Side-chain swaps in an antibody Fv designed against a Klebsiella phage terminase

The target was a Klebsiella phage terminase, or possibly one domain of it: MLTPAQRHFQKVMAERRGISDERDAETRTAHEQILFRLHMHKSSLSQIQSRQAKAAVKASILPEFQGWIDGTIEGDSGRADPVITTLMVWAVDCSDYALALRIGRYVVKHGLRHAG

The starting binder was an antibody Fv: VH: DVQLQESGPSLVKPSQTLSLTCSVTGDSTTIDYWSWIRKFPGNRLEYMGYVDKDGYALYNPSLKSRISITRDTSKNQYYLDLNSVTTEDTATYYCANNNPYYWGQGTLVTVSA VL: DIVLTQSPATLSVTPGNSVSLSCRASQSIGRSAHWYQQKSHESPRLLIKYASTRPSGIPSRFSGSGSGTDFTLSINSVETEDFGMYFCQQAMLFLVTFGGGTKLEIK

Predicted structure:
């Protein structure tokens, strides 16, 4: 579970990434870590057979990304990000429709695609 | 089930590029990323990096100027290229999928003049 | 980088006795610790995932415990096929890192 400081760090890094260039090492490192966390969860989920069991696990995972979600949406840059599009799909999969709609408005506004 | 098999040269000269292939057979549709990990003489394991199904790669910072991990989805193959090798790159190289990892057989690569 | 320190480096044991192997992380990794066994001439084999979960096919004499920074692999009643190397791994943060290993050998 994220501490308040860790959530705040995610939010700041996600927001700043939207306007940073490729040479900003801090936002680049932060994105690499959040992408790694996403990949670790994908690996764990791939070993679960039941769609219902996967959905429960996705619901327990989503709070770990709350800072990233908040920063990405509030920064409103539309920069391509496989993390945010994956999290939209997971929100749908676990029936968190309030979160799915919030992310979905951002994704539609900027014409983003789930890269898978 | 998925099977992983590494292939490539067993001997490479210093300053050359080490190129290895990981061939994946079986049902790979559940695999999200593919890693390269090496074991040095003396049993030290080092994570080298991975490539995901969309071609995004993350690399060990100590290697990032010399390493490339890529894929060819049409061949179901994953590649490691390590440039400018030295004798310190002598190791057994493994490909692995998912985390926690399921490992290939491993291939010993010796870097020697 | 998160450093994993395994101790002891070598553990000599008579078959039938029980042992515990230690892995300490330089910072909290929650329960994102995995244990592998590597016997001579074999690839590493996953024994324990997420600190304490035993995958299907792993004998019940293997168990794992711990969270945060201190992790233990226990082998109850060691068998002759258990001798070899044991590694811990963290997957909390990139770069993924491994411990230096513990060699389990016959006393």
């Amino acid at each position: 579970m994220l501490t308040p400081a860790q959530r705040h760090f995610q939010k700041v890094m996600a927001e700043r990434r939207g306007i940073s260039d490729e040479r900003d090492a801090e936002t680049r490192t932060a994105h690499e870590q959040i992408l790694f966390r996403l990949h670790m969860h994908k690996s764990s989920l791939s070993q679960i057979q039941s769609r219902q069991a996967k959905a429960a696990v996705k619901a327990s995972i989503l709070p770990e990304f709350q800072g990233w979600i908040d920063g990405t949406i509030e920064g409103d840059s539309g920069r391509a990000d496989p993390v945010i599009t994956t999290l939209m799909v997971w929100a749908v999969d676990c029936s968190d429709y309030a979160l799915a709609l919030r992310i979905g408005r951002y994704v539609v506004k900027h014409g983003l695609r789930h890269a898978g | 089930d998925v099977q992983l098999q590494e292939s490539g040269p067993s001997l490479v000269k210093p300053s050359q590029t080490l190129s290895l292939t990981c061939s994946v057979t079986g049902d790979s549709t559940t695999i999200d990323y593919w890693s390269w990990i090496r074991k040095f003489p003396g049993n030290r394991l080092e994570y080298m990096g991975y490539v995901d199904k969309d071609g995004y790669a993350l690399y060990n910072p100590s290697l990032k100027s010399r390493i490339s991990i890529t894929r060819d989805t049409s061949k179901n193959q994953y590649y490691l290229d390590l440039n400018s090798v030295t004798t310190e790159d002598t190791a057994t190289y493994y490909c692995a999928n998912n985390n926690p990892y399921y490992w290939g057989q491993g291939t010993l690569v010796t870097v020697s003049a | 980088d998160i450093v994993l320190t395994q101790s002891p480096a070598t553990l000599s044991v008579t078959p039938g006795n029980s042992v515990s192997l230690s892995c300490r992380a330089s910072q909290s990794i929650g329960r994102s610790a995995h244990w592998y066994q590597q016997k001579s001439h074999e690839s590493p084999r996953l024994l324990i995932k997420y600190a304490s979960t035993r995958p299907s096919g792993i004998p019940s004499r293997f168990s794992g415990s711990g969270s945060g920074t201190d992790f233990t692999l226990s082998i109850n009643s060691v068998e002759t096929e258990d001798f070899g190397m044991y590694f811990c791994q963290q997957a909390m943060l990139f770069l993924v890192t491994f411990g230096g290993g513990t060699k389990l050998e016959i006393k």

The site lay mainly on a helical stretch of the target from Glu32 to Gln47, where the nonpolar Phe36 and Met40 sat among polar and charged residues such as His39, Lys42 and Ser43. Binder residues are marked heavy or light and numbered sequentially along each chain, not by an antibody scheme; all other residues belong to the target. Every structure and change in binding described here was computed, and none was measured.

1. The first trial combined heavy Asp54Leu, heavy Asn98Thr and light Phe94Ile, which seemed in the prediction to hurt binding greatly. In the starting design, heavy Asp54 had rested on Ala115 and heavy Asn98 on Ser43, while light Phe94 lay against Phe36 and made a backbone hydrogen bond to Gln33. The variant could not be placed reliably on the target, so its contacts were unknown and no one swap could be blamed. The starting design remained the running best.

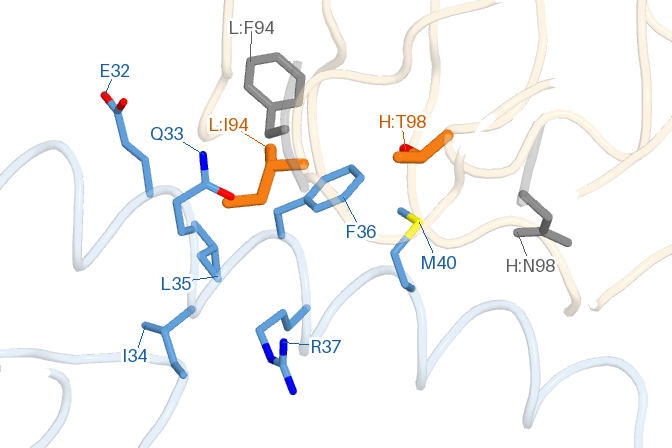
Light Phe94Ile and heavy Asn98Thr laid onto the earlier pose near Gln33, Phe36 and Met40, with old side chains gray, new ones orange and target residues blue. Each close-up shows one of several predicted models, with close polar atoms joined by dashes; the text follows the consensus of the predictions, so the two can differ.

2. Once heavy Tyr33Ile was introduced, the predicted interaction strengthened greatly. This CDR-H1 tyrosine had touched both His39 and Met40, whereas isoleucine touched only His39. Other residues gained, however: heavy Asp32 now lay against His39 and hydrogen-bonded to it, and light Ala91 met Met40. The smaller side chain probably let its neighbors settle closer to the helix. The swap was carried forward.

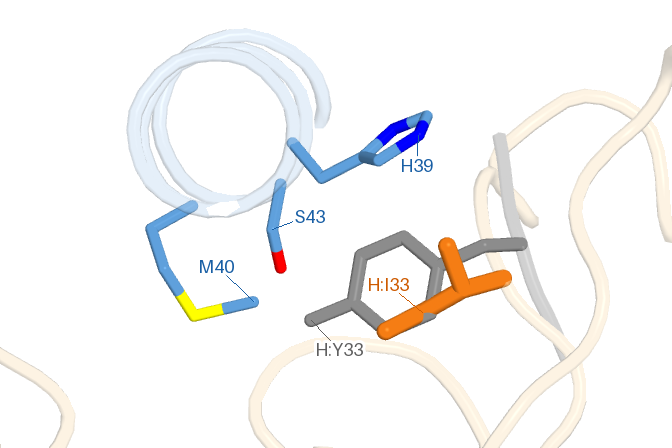
Heavy Tyr33Ile beside His39, Met40 and Ser43.

3. With light Phe94Leu adopted, the binder was predicted to bind far more loosely, and the swap was dropped. No trustworthy complex emerged to replace the one in which this CDR-L3 ring met Phe36. Leucine is also hydrophobic, which suggested that the flat aromatic shape mattered as well as the nonpolar character.

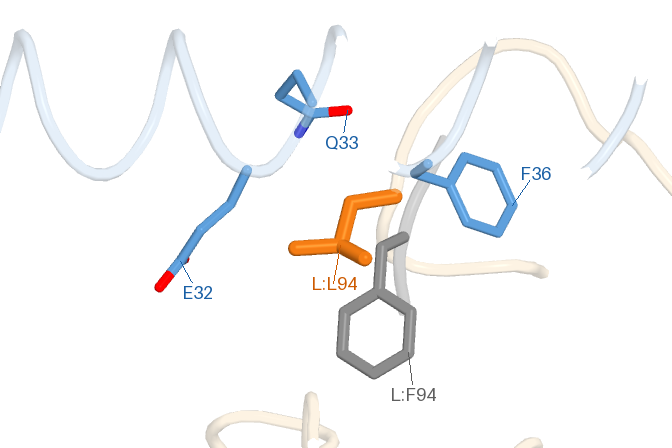
Light Phe94Leu beside Glu32, Gln33 and Phe36.

4. Heavy Asn99Tyr with light Phe94Thr left the modelled hold on the target far looser than that of the running best. Heavy Asn99, in CDR-H3, had only grazed Met40 and Ser43, and the variant's position on the target was uncertain. Putting a small polar residue in place of the ring facing Phe36 was a plausible cause, although crowding by the new tyrosine could not be excluded. Neither swap was kept.

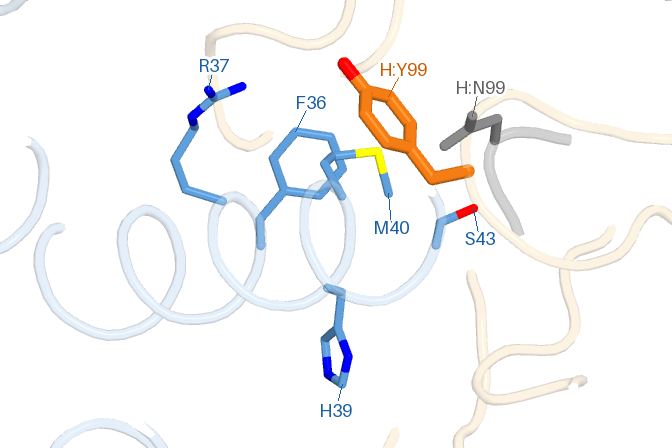
Heavy Asn99Tyr laid onto the earlier pose near His39, Met40 and Ser43.

5. Heavy Asp54Ser, heavy Asn98Leu and light Phe94Pro together appeared to do great harm to predicted binding and were discarded. Heavy Asp54 had by now only brushed Ala115, and heavy Asn98 still lay on Ser43; the new contacts could not be established. Proline both removed the aromatic ring and constrained a backbone that had bonded to Gln33. It was thus the likeliest cause, and the trial said little about the heavy swaps.

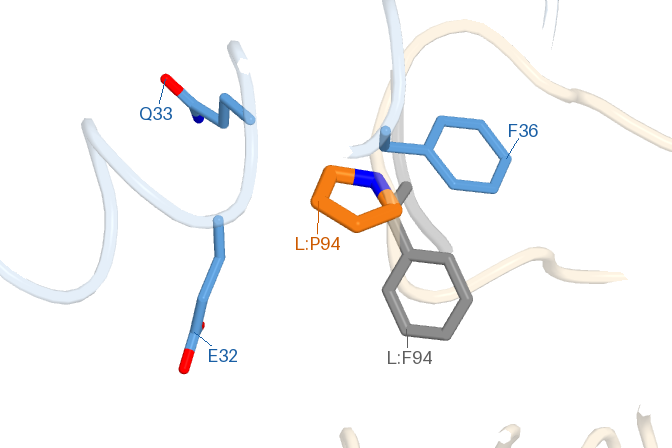
Light Phe94Pro beside Glu32, Gln33 and Phe36.

6. After heavy Tyr50Phe, heavy Leu58His and light Tyr50Gln were introduced, the computed interaction weakened sharply, and the running best stood. Heavy Tyr50 had lain across Phe36 and His39, heavy Leu58 against Glu32, and light Tyr50 against Ser44. The swaps removed a hydroxyl, made a nonpolar contact polar and took away a ring, respectively. With no dependable model of the complex, their effects could not be separated.

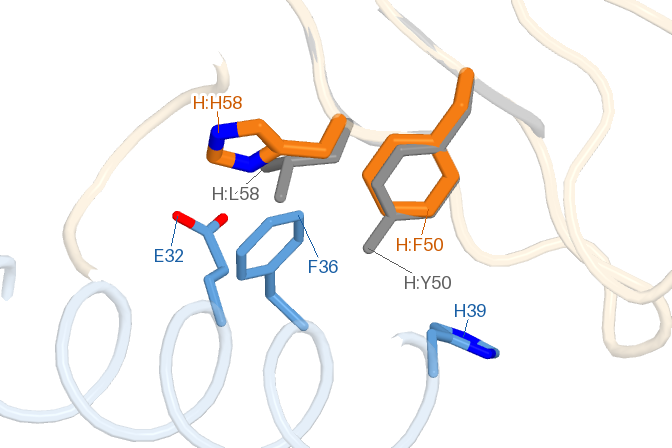
Heavy Tyr50Phe and heavy Leu58His laid onto the earlier pose near Glu32, Phe36 and His39.

7. Carrying heavy Thr30Leu, heavy Tyr101Glu and light Met92Arg, the binder was predicted to bind much as before. Heavy position 30 skimmed Ser46 with either side chain. Heavy Glu101 hydrogen-bonded to Gln47, where tyrosine had simply packed, and light Lys49 also gained a bond to Gln47. Light Met92 had scarcely reached Phe36 and Arg37; the arginine formed a salt bridge with Glu64 and lay against Arg37 with a backbone hydrogen bond, but brought like charges together. Meanwhile, light Ala91 lost its backbone bond to Arg37 and its contact with Met40. Gains and losses apparently cancelled, and the swaps were not retained.

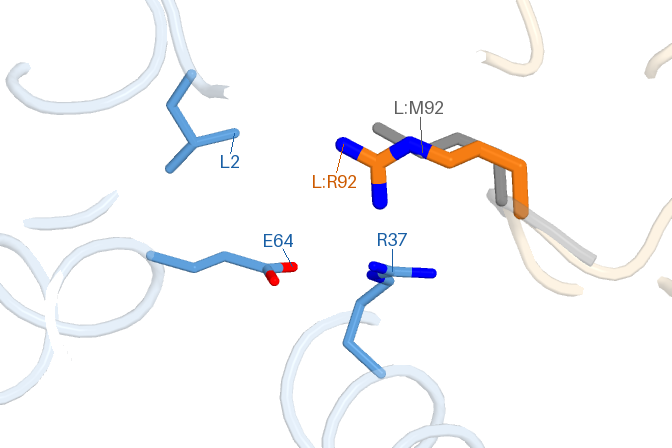
Light Met92Arg beside Leu2, Arg37 and Glu64.

8. Light Phe94Trp made the predicted hold much looser than in the running best and was rejected. Tryptophan preserved an aromatic ring to face Phe36, yet no convincing bound arrangement was found. Considered with the earlier variants, this implied that the position was selective for size and shape, and that aromaticity alone was insufficient.

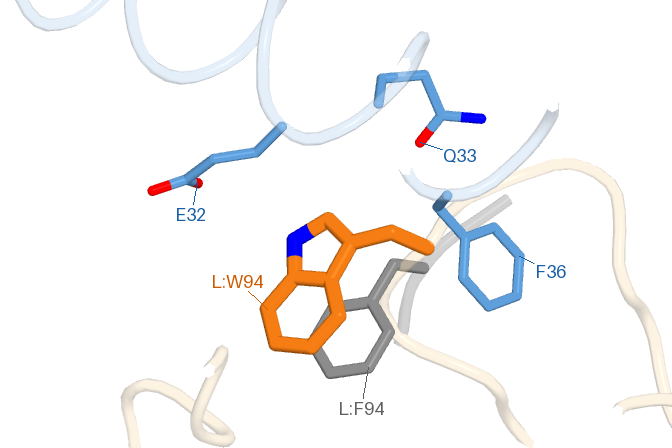
Light Phe94Trp beside Glu32, Gln33 and Phe36.

9. Heavy Asn99Ser seemed not to matter for predicted binding. Serine sat against Met40, whereas asparagine had been at the margin of both Met40 and Ser43. One small polar residue could apparently stand in for another here without advantage, and asparagine stayed.

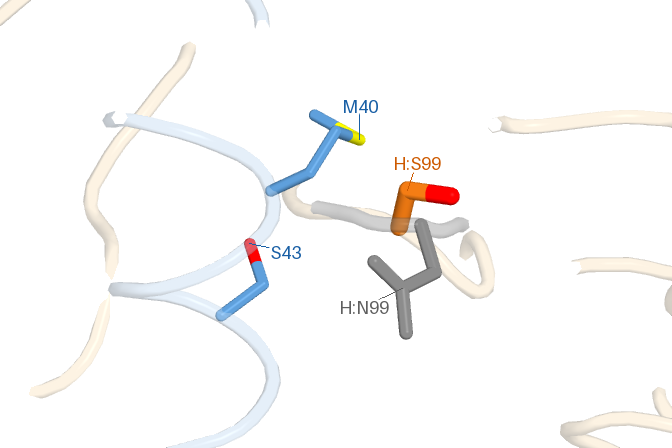
Heavy Asn99Ser beside Met40 and Ser43.

10. When light Met92Arg was introduced alone, the modelled interaction persisted essentially unaltered. The arginine again exchanged methionine's faint contacts for a place near the positive Arg37, this time without the salt bridge to Glu64. That bridge was therefore not a dependable feature, and the like charges seemed to cost little, perhaps because both side chains were flexible. Methionine was retained.

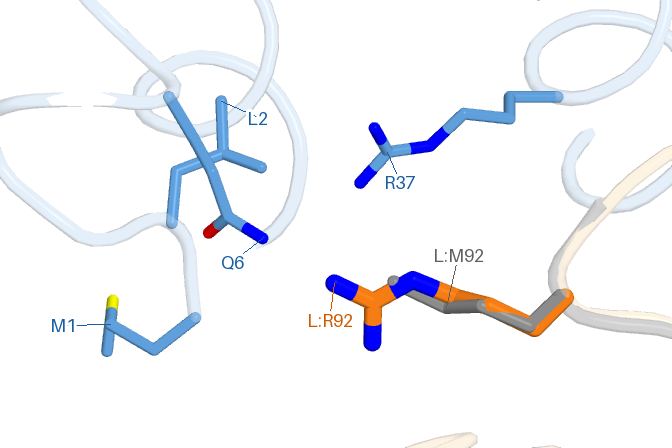
Light Met92Arg beside Leu2, Gln6 and Arg37.

11. With heavy Thr30Leu and heavy Asp32Ile adopted, the binder was predicted to bind more tightly, and this became the running best. Heavy Leu30 still only grazed Ser46. Heavy Ile32 gave up the aspartate's hydrogen bond to His39 but lay along His39, Lys42 and now Ser43, while heavy Tyr56 gained contact with Glu32. A nonpolar residue can suit a lysine neighbor by covering its hydrocarbon stem. The contacts pointed to heavy Ile32 as the larger contributor, although it was not tested alone.

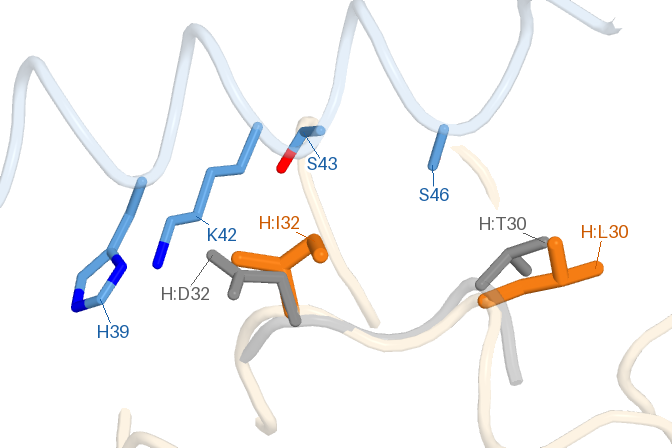
Heavy Asp32Ile and heavy Thr30Leu beside His39, Lys42, Ser43 and Ser46.

12. Heavy Pro100Leu with light Ser32Asp left the computed hold far looser than that of the running best, and both were set aside. Heavy Pro100 had made no persistent contact, and light Ser32, in CDR-L1, had just reached Arg37. An aspartate might have been expected to pair with that arginine, but the variant had no reliable placement. The earlier contacts did not explain so large a loss.

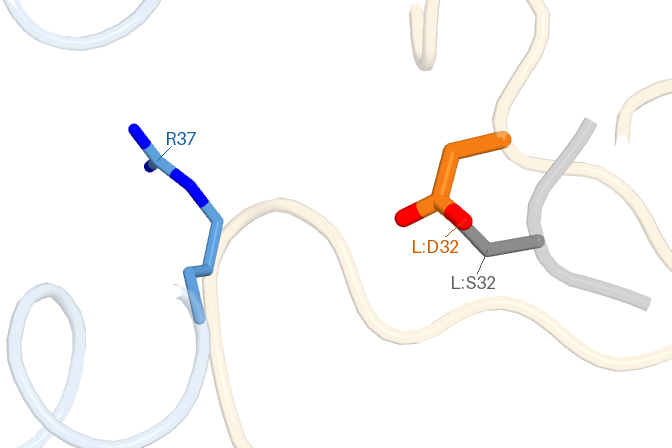
Light Ser32Asp beside Arg37.

13. Light Phe94Ile, now on its own, seemed to hurt predicted binding severely and was not kept. The packing on Phe36 and backbone bond to Gln33 gave way to an uncertain complex. Like leucine, isoleucine apparently could not reproduce the fit of the phenyl ring. This swap might thus have sufficed to cause the loss in the first trial.

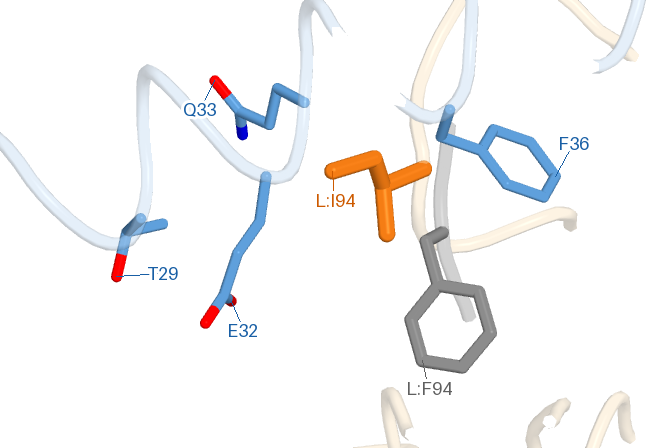
Light Phe94Ile beside Glu32, Gln33 and Phe36.

14. Once light Ala91Met was introduced, the predicted interaction weakened markedly, so alanine remained. This CDR-L3 residue had sat against Met40, with its backbone bonded to Arg37. No credible complex was obtained with methionine, and the simplest inference was that a long side chain had no room where the loop approached the helix so closely.

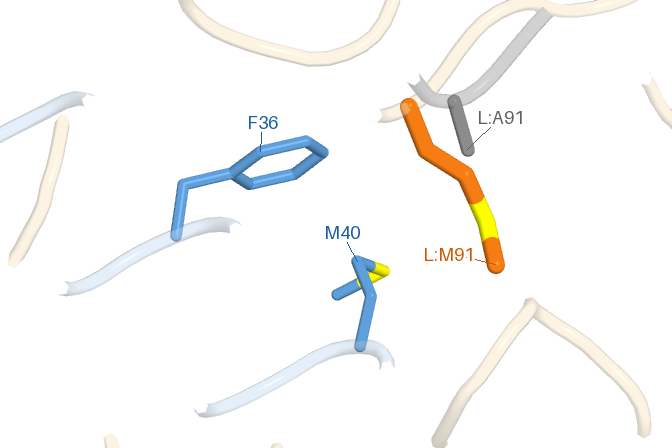
Light Ala91Met beside Phe36 and Met40.

15. Bearing heavy Ile32Arg and heavy Tyr101Asp, the binder was expected to bind far more loosely, and the running best was unchanged. Heavy Arg32 stayed against Lys42 and Ser43 but left His39. Heavy Asp101 only brushed Ser43 and Gln47, whereas tyrosine had rested on Gln47. Heavy Tyr56 also lost its packing and hydrogen bond with Glu32, and heavy Tyr102 its bond to Gln47. A positive charge beside Lys42 may have been unfavorable, but either swap could have driven these scattered losses.

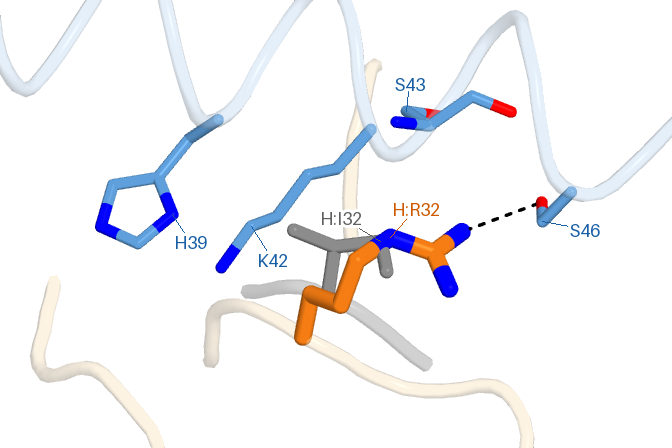
Heavy Ile32Arg beside His39, Lys42, Ser43 and Ser46.

16. Heavy Asn98Leu, heavy Pro100Leu and heavy Tyr101Asn left the predicted hold tighter than that of the running best, and all were carried forward. Heavy position 98 moved from Ser43 to His39 and Met40, a reasonable setting for leucine. Heavy Asn101 replaced packing on Gln47 with a hydrogen bond, and heavy Leu100, like the proline, made no lasting contact. Heavy Tyr50 gained a hydrogen bond to His39 and the heavy Leu30 backbone one to Ser46, while heavy Ile32 exchanged His39 for Ser46 and heavy Tyr56 left Glu32. Credit could not be divided among the swaps. Both leucines had appeared in poorer variants, in trials 5 and 12, which suggested that their companions there had been responsible or that their effects depended on context.

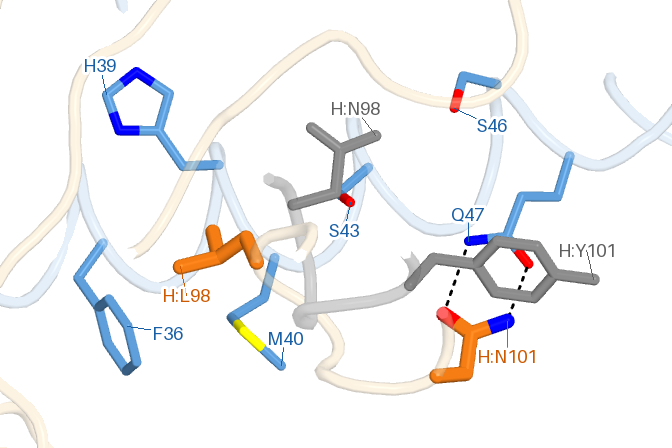
Heavy Asn98Leu and heavy Tyr101Asn beside His39, Met40, Ser43 and Gln47.

The variant from trial 16 was the best overall: VH: DVQLQESGPSLVKPSQTLSLTCSVTGDSTLIIIWSWIRKFPGNRLEYMGYVDKDGYALYNPSLKSRISITRDTSKNQYYLDLNSVTTEDTATYYCANLNLNYWGQGTLVTVSA VL: DIVLTQSPATLSVTPGNSVSLSCRASQSIGRSAHWYQQKSHESPRLLIKYASTRPSGIPSRFSGSGSGTDFTLSINSVETEDFGMYFCQQAMLFLVTFGGGTKLEIK

It differed from the start by heavy Thr30Leu, Asp32Ile, Tyr33Ile, Asn98Leu, Pro100Leu and Tyr101Asn, with the light chain unchanged. Its interface was modelled with confidence, and it was predicted to bind far better than the starting design.

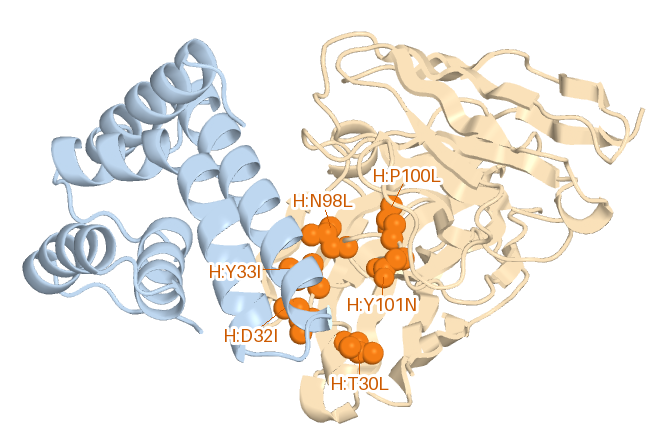
The whole final complex, with the target pale blue, the binder pale orange and side chains that differ from the start shown as orange spheres.

The predictions favored a closely fitted, largely nonpolar cover over Phe36, His39 and Met40. Phe36 was best met by phenylalanine at light position 94, with light Val96 and heavy Tyr50 alongside. Around His39 and Met40, the favored design used isoleucine at heavy 33, leucine at heavy 98 and a small alanine at light 91, with heavy Tyr50 and Asp52 hydrogen-bonding to the histidine. Heavy Ile32 covered Lys42 and Ser46. Neutral amides served the polar end of the helix, where heavy Asn99 bonded to Ser43, Ser44 and Gln47, and heavy Asn101 to Gln47. The predictions argued against every replacement tried for light Phe94, against a bulky residue at light 91, and against tyrosine at heavy 33. Less certainly, they disfavored arginine at heavy 32 and aspartate at light 32 or heavy 101, each tried only in combination.